# Mutating a minibinder against RNA polymerase subunit Rpo4

The target is DNA-directed RNA polymerase subunit Rpo4 from Staphylothermus marinus.

Target sequence: MSRKPEFRVIETRLLSNPEALKLLSKAHSRIMEKEASAPFMIVKTLDYLKKFSKIDPDKAEEIRNILENYGLREESIVMLMNICPRNVDEARILLEYEERFIETKVVEEIVDKLKQYCRET

Starting binder sequence: DRELEELAEQLRELFPGRDVVAFPLDSDDPSRIVPVPSPNARPGAPPRFRLVRTNTGDPFLVVPDAGPLMEALRQ

The two are predicted to dock like this:
């Protein structure tokens, strides 16, 4: 029988703003079922996330999975989802830290996929 | 209690020099919010949110550069 490991962090995952919004909104709702108010820190963080999320939080996992299939780094995926580039030129700026060349046709596909999820405003 | 202290230590190592807050995602207990202040925290870039999981399976939303939120905790 193996020893029970001590408490520790086993995984971290960078999140886009809409992904964080979905998760924290759910936690906020659970608190509000039991309490008259939520902690100020949660409310302030939600205000930030609502202001800066450009993708429907309920659709964020869907587009993240699509972007992951292009083999992008986690940091690039999150930047794409947070910024919602409108064209190839903007997307290439966000992809500069990929250590490989990504063909223009592929960058066009990425932008076209993002357009299906990103709000105009 | 002891779990939250160990989480705070590990977050200090993962985000050195930054004010960090972890929010429990599967708990309705606000006392499980974990502030991790740094004496040398600098005004920061926009927050980069992270999902953090522990070996006990508890998920947390981690917010680096949480200085303004630290101020709110003292109130």
């Amino acid at each position: 029988m193996s020893r029970k490991p001590e408490f520790r962090v086993i995984e971290t995952r960078l999140l886009s703003n809409p992904e964080a919004l979905k998760l924290l909104s759910k936690a906020h709702s659970r608190i509000m079922e039991k309490e008259a108010s939520a902690p100020f820190m949660i409310v302030k963080t939600l205000d930030y996330l609502k202001k800066f999320s450009k993708i429907d939080p309920d659709k964020a996992e869907e587009i993240r999975n699509i972007l992951e299939n292009y083999g992008l780094r986690e940091e690039s995926i999150v930047m794409l989802m947070n910024i919602c580039p409108r064209n190839v030129d903007e997307a290439r700026i966000l992809l500069e830290y990929e250590e490989r060349f990504i063909e223009t046709k592929v960058v066009e596909e990425i932008v076209d996929k993002l357009k299906q999820y990103c709000r105009e405003t | 209690d002891r779990e939250l202290e160990e989480l705070a230590e590990q977050l200090r190592e993962l985000f050195p020099g930054r004010d960090v807050v972890a929010f429990p995602l599967d708990s309705d207990d606000p006392s499980r919010i974990v502030p991790v202040p740094s004496p040398n925290a600098r005004p920061g870039a926009p927050p980069r949110f992270r999902l953090v999981r522990t070996n006990t399976g508890d998920p947390f939303l981690v917010v680096p550069d949480a200085g303004p939120l630290m101020e709110a905790l003292r109130q």

However plausible they look, the structures and binding effects here are all computed, not measured.

## Mutant 1: L25V+F49L

My prediction is that L25V+F49L leaves binding essentially unchanged, so the starting design remains the incumbent. Both are loop positions. Binder Val25, like the leucine, touches target Leu23 and makes a backbone hydrogen bond to Arg30. Binder Leu49 keeps its backbone bond to target Leu15 but loses the ring's contacts with Ala20, Thr45, Tyr48 and Leu49. That costs surprisingly little, perhaps offset by binder Pro30 reaching target Ile31.

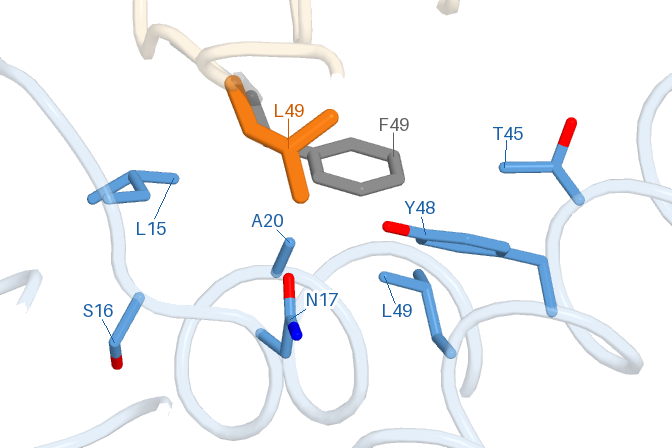
F49L, with the old side chain in gray, the new one in orange, and target residues including Leu15, Ala20, Thr45 and Tyr48 in blue. These views use one predicted model apiece and draw its polar contacts as dashes; the text follows the consensus of the predictions, so the two can differ.

## Mutant 2: L73I

The L73I variant is expected to keep the affinity of the incumbent, which stays in place. In the binder's second helix, either side chain rests against target Met41. Moving the branch point apparently matters little to this hydrophobic contact.

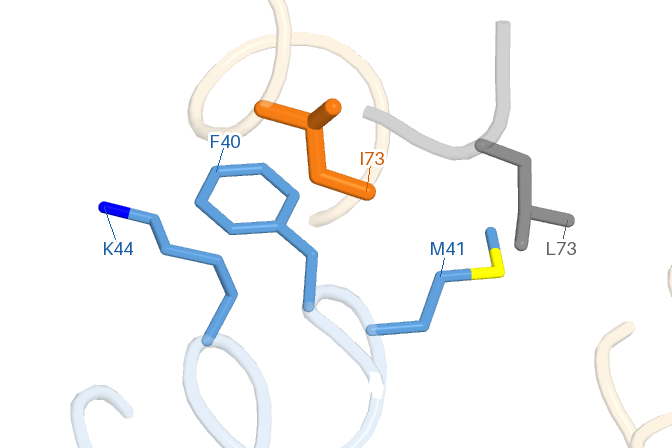
L73I near target Phe40, Met41 and Lys44, with the old binder superposed on the new pose.

## Mutant 3: E3A+L7Y

Applied to this binder, E3A+L7Y is predicted to be detrimental to binding. Both first-helix positions still touch target Phe7, and the tyrosine also reaches Val9. However, binder Glu6 leaves target Phe7, and binder Leu69 leaves target Met41. The larger ring may disturb how the helix sits, though I cannot separate its effect from that of losing the glutamate.

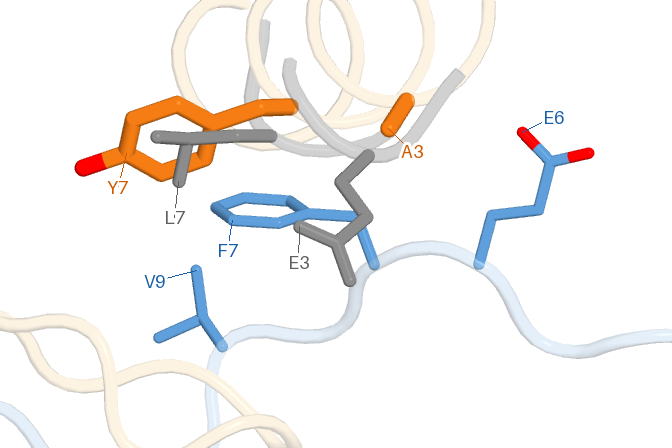
E3A+L7Y beside target Glu6, Phe7 and Val9.

## Mutant 4: F49Y

I expect F49Y to weaken binding. The tyrosine retains the backbone bond to target Leu15 and the packing against Ala20, Tyr48 and Leu49, but loses Thr45. Binder Asp28 also loses its packing against target Arg30. Since leucine gave up more contacts here without penalty, I suspect the added hydroxyl, which would be costly to desolvate in this largely nonpolar patch.

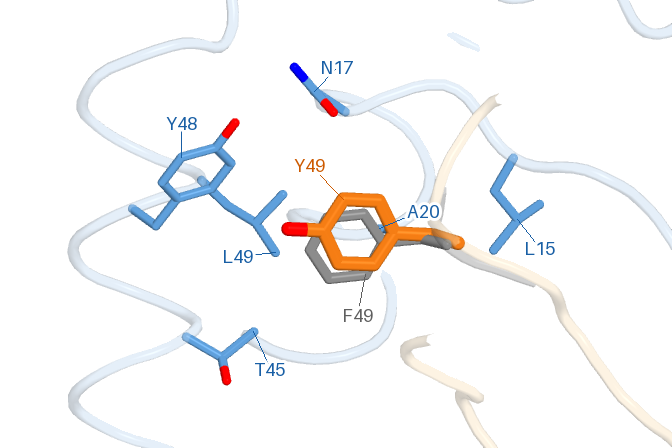
F49Y among target Leu15, Ala20, Thr45, Tyr48 and Leu49.

## Mutant 5: V21A+L51R

The V21A+L51R variant is predicted to lose affinity. Ala21, in the binder's first strand, still touches target Met41. Arg51, in the third strand, preserves the backbone pairing with target Arg13 and the contact with Leu15, but brings its positive charge close to that arginine. Repulsion is a likely cost, despite a new salt bridge from binder Arg53 to target Glu11. The smaller alanine could also contribute.

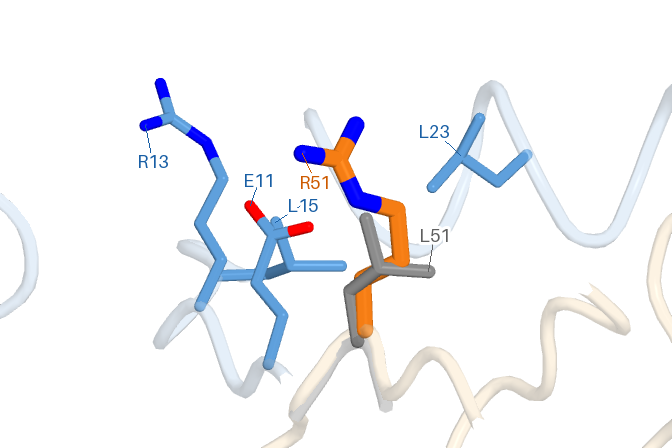
L51R with target Glu11, Arg13, Leu15 and Leu23.

## Mutant 6: L14R+N55S

In this binder, L14R+N55S is predicted to benefit binding, and the mutant becomes the incumbent. Binder Leu14, in the first helix, had no consistent partner, whereas arginine grazes target Val9 and Thr12. In the loop, binder Ser55 preserves the asparagine's hydrogen bonds to the backbone of target Glu6 and Arg8 while giving up contact with Phe7. These small changes neither clearly explain the gain nor say which mutation supplies it.

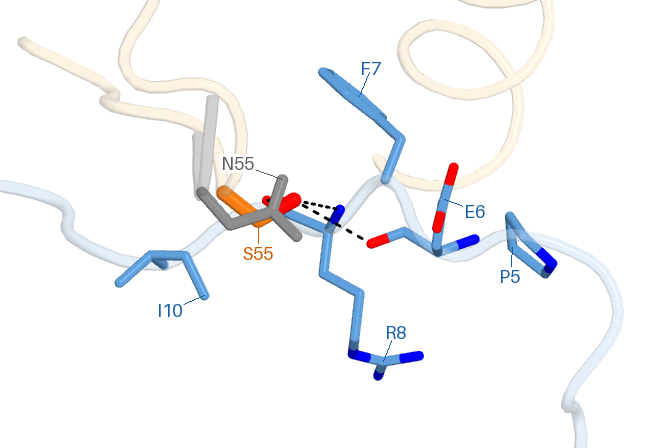
N55S alongside target Glu6, Phe7 and Arg8.

## Mutant 7: L61F+L69A

My prediction is that L61F+L69A weakens binding severely. On the binder's fourth strand, Phe61 adds target Leu15 and Thr45 to the leucine's partners, Ala20 and Leu24. Meanwhile binder Phe23 loses target Leu24 and Thr45, suggesting that the two rings compete for space. In the second helix, Ala69 trades marginal contacts with target Lys44 and Thr45 for Phe40 and Met41, so a shifted helix may share the blame.

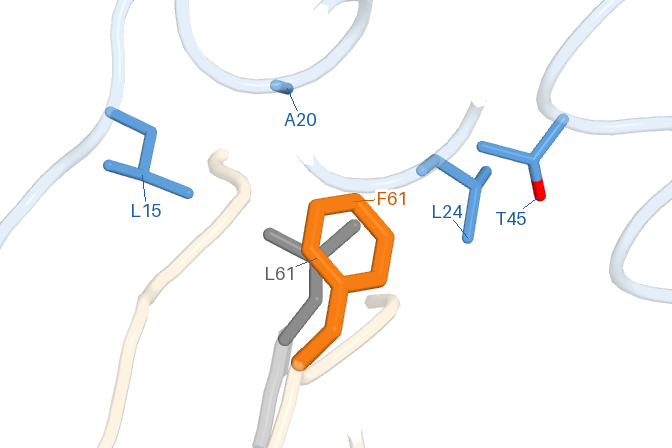
L61F against target Leu15, Ala20, Leu24 and Thr45.

## Mutant 8: R50H+P68F

The R50H+P68F variant is expected to gain affinity, and both mutations are carried forward. His50, on the third strand, lies against target Leu14 as the arginine did. In the second helix, Pro68 made no lasting contact, but Phe68 meets target Lys44 and Thr45, and binder Leu69 regains target Met41. The added nonpolar packing is an attractive explanation, although removing a positive charge near target Arg13 could also help.

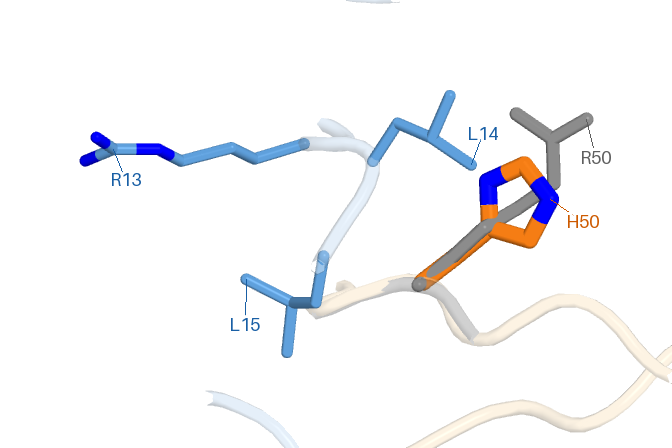
R50H next to target Arg13, Leu14 and Leu15.

## Mutant 9: F23L

Applied to the incumbent, F23L is predicted to improve binding, and it is kept. This first-strand position still contacts target Leu24, Ile42 and Thr45, releasing only Met41. Binder Leu25 now reaches target Leu24, and binder Arg14 exchanges a hydrogen bond to target Thr12 for one to the Val9 backbone. I infer that a smaller side chain, still hydrophobic, fits better between the target helices and lets its neighbours settle.

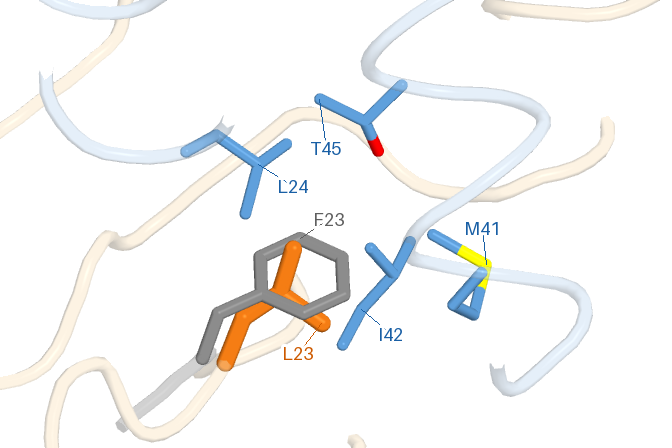
F23L amid target Leu24, Met41, Ile42 and Thr45.

## Mutant 10: H50N

I expect H50N to leave binding about the same, so histidine stays. The asparagine keeps the contact with target Leu14 and drops one with Arg13, while binder Val52 picks up target Thr12. This strand position does not seem to need a ring.

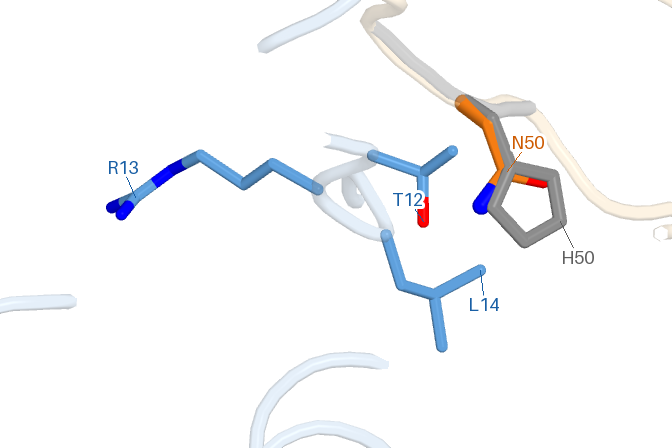
H50N beside target Thr12, Arg13 and Leu14.

## Mutant 11: L23Q+L69F

The L23Q+L69F variant is predicted to lose a great deal of affinity. Binder Gln23 holds only target Ile42, losing Leu24 and Thr45, and binder Leu25, Leu51 and Leu61 each shed a hydrophobic contact. Binder Phe69 keeps target Thr45 and Tyr48 and adds Lys44. A polar amide in the hydrophobic centre of the interface is my main suspect, though the bulkier ring is not cleared.

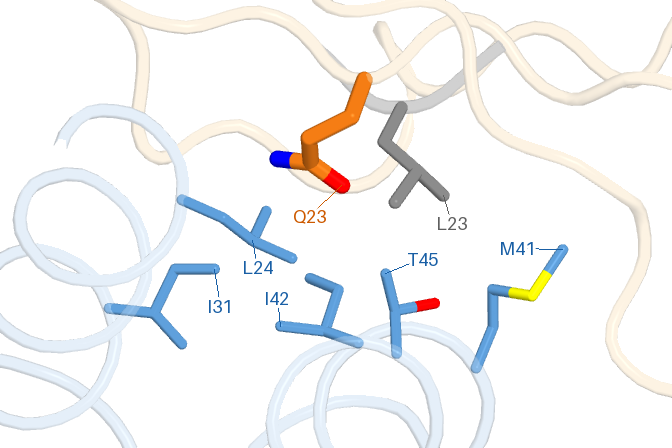
L23Q with target Leu24, Ile31, Met41, Ile42 and Thr45.

## Mutant 12: L11K+D26N

Here L11K+D26N is predicted to be highly detrimental to binding. Binder loop residue 26 only brushes target Arg30, whether aspartate or asparagine. In the first helix, Lys11 loses the leucine's faint contact with target Val9, and binder Glu3, Glu6 and Leu7 all come away from target Phe7. Leu11 may therefore help position this helix, a job for which a charged side chain is poorly suited.

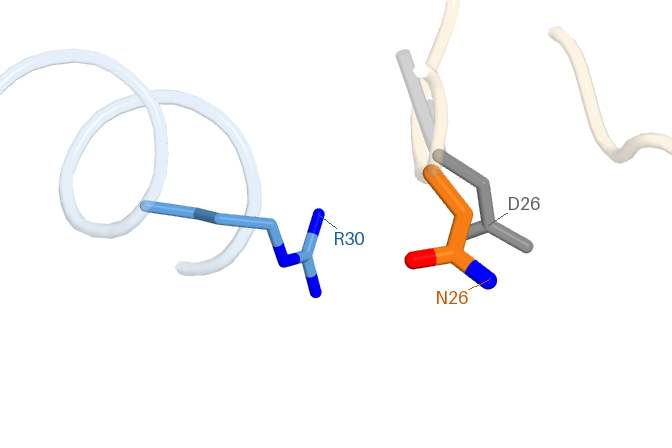
D26N and target Arg30.

## Mutant 13: M70E

My prediction is that M70E makes no real difference to binding, and it is not kept. In the second helix, methionine lies against target Phe40, while glutamate turns to Lys44. The charges are complementary, but the modelled contact is packing with no salt bridge, so one peripheral contact seems simply to replace another.

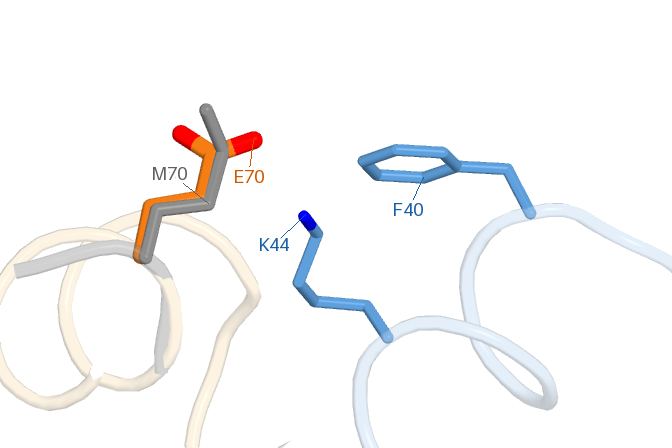
M70E near target Phe40 and Lys44.

## Mutant 14: D26T

The D26T variant is expected to match the incumbent's affinity without displacing it. The loop's glancing contact with target Arg30 becomes a hydrogen bond from the threonine backbone. Although binder Asp26 formed a salt bridge with that arginine in the starting design, its charge now appears dispensable. That points toward L11K as the damaging half of L11K+D26N.

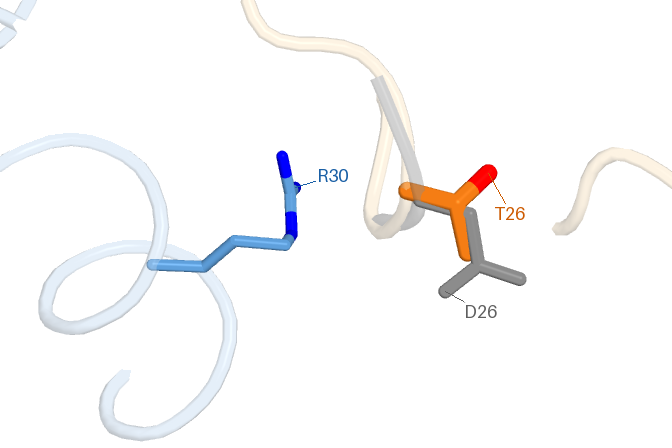
D26T beside target Arg30.

## Mutant 15: P47L+T56D

Applied to this binder, P47L+T56D is predicted to be neutral for binding, and the incumbent stands. Both positions lie in loops. Leu47 meets target Tyr48 more fully than proline did, and Asp56 retains the threonine's contact with target Phe7. Binder Phe68, however, loses target Tyr48, so the packing may merely be redistributed.

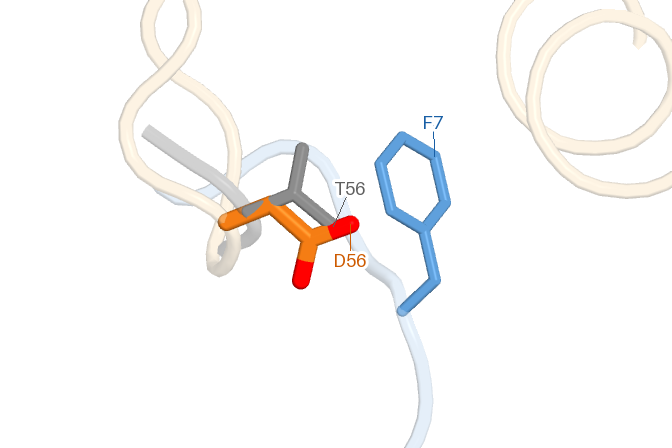
T56D next to target Phe7.

## Mutant 16: R53F+A72W

I expect R53F+A72W to weaken binding greatly. On the third strand, Phe53 keeps the backbone bond to target Glu11 but loses the packing there and the bond to Ile10. In the second helix, Trp72 extends beyond target Tyr48 to Lys51 and Phe52. Meanwhile binder Glu3, Glu6 and Leu7 again lose target Phe7. Either large ring could be shifting the binder at the expense of its first helix.

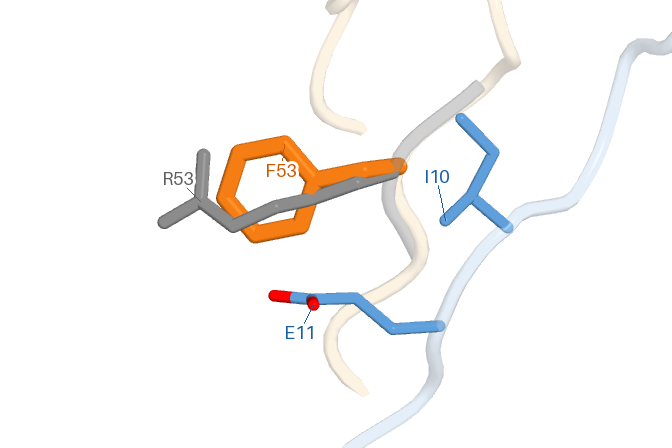
R53F alongside target Ile10 and Glu11.

## Mutant 17: D26L+R53P

The D26L+R53P variant is predicted to keep about the same affinity, so neither mutation is adopted. Binder Leu26 skims target Arg30 as aspartate did. Binder Pro53, having no amide hydrogen, loses the backbone bond to target Glu11, but keeps the one to Ile10 and packs against both residues. The arginine thus seems replaceable, and its removal alone is unlikely to explain the previous mutant.

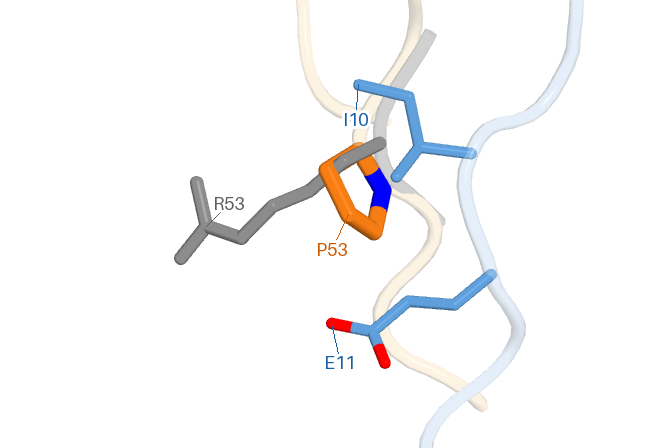
R53P with target Ile10 and Glu11.

## Mutant 18: V63N

In this binder, V63N is predicted to be detrimental to binding. Val63, on the fourth strand, sits against target Thr45, whereas asparagine finds no stable partner. Binder Arg14 also loses target Val9, and binder Phe68 loses target Tyr48. The amide probably pays for desolvation without earning a hydrogen bond to the target.

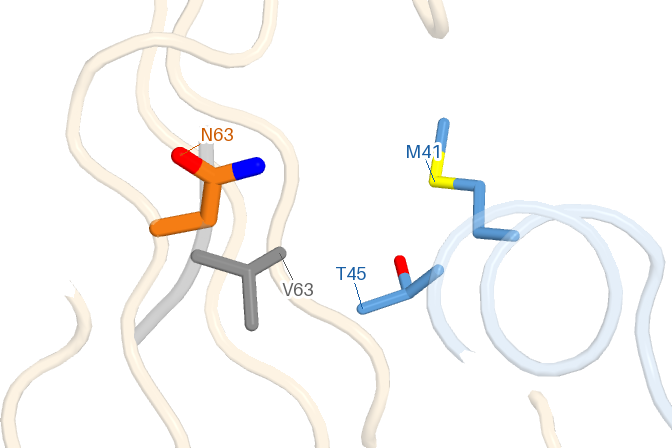
V63N near target Met41 and Thr45.

## The resulting design

The best design combines L14R+F23L+R50H+N55S+P68F. It is predicted to bind far better than the starting design, and its interface is modelled with confidence.

Final binder sequence: DRELEELAEQLRERFPGRDVVALPLDSDDPSRIVPVPSPNARPGAPPRFHLVRTSTGDPFLVVPDAGFLMEALRQ

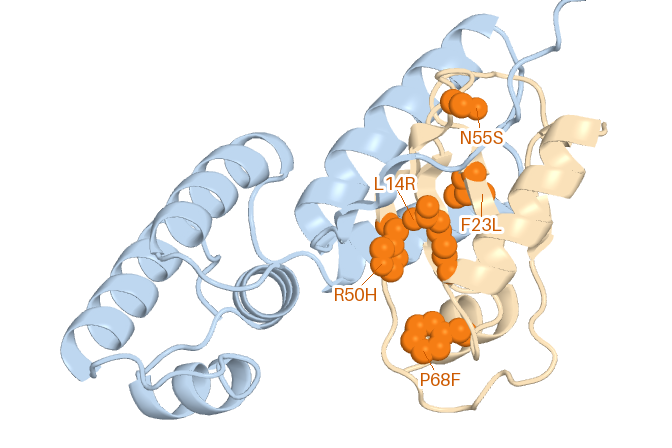
The whole final complex, with the target in pale blue, the binder in pale orange and the side chains that differ from the start as orange spheres.

## What this target wants from a binder

The predictions favor backbone pairing from binder residues 49, 51, 53 and 55 to the target stretch between Arg8 and Leu15. Side chains here have some freedom: phenylalanine or leucine at 49, histidine or asparagine at 50, and arginine or proline at 53. Tyrosine at 49 is disfavored, as probably is a positive charge at 51, beside target Arg13.

Against the helical surface around target Ala20, Leu24, Ile42 and Thr45, they favor moderately sized aliphatic side chains: binder Leu23, Leu61 and Val63. Single mutations support leucine over phenylalanine at 23 and valine over asparagine at 63, while the evidence at 61 comes from a double mutant. Binder Phe68, which ends up against target Tyr48, is favored together with His50, as Arg14 is with Ser55. Binder positions 26, 47, 56, 70 and 73 tolerate substitutions without evident gain.

Finally, the predictions favor keeping the binder's first helix against target Phe7 and Val9, with leucines at 7 and 11. The changes to avoid are polar groups in the hydrophobic centre, and charges or large rings that appear to unseat packing elsewhere.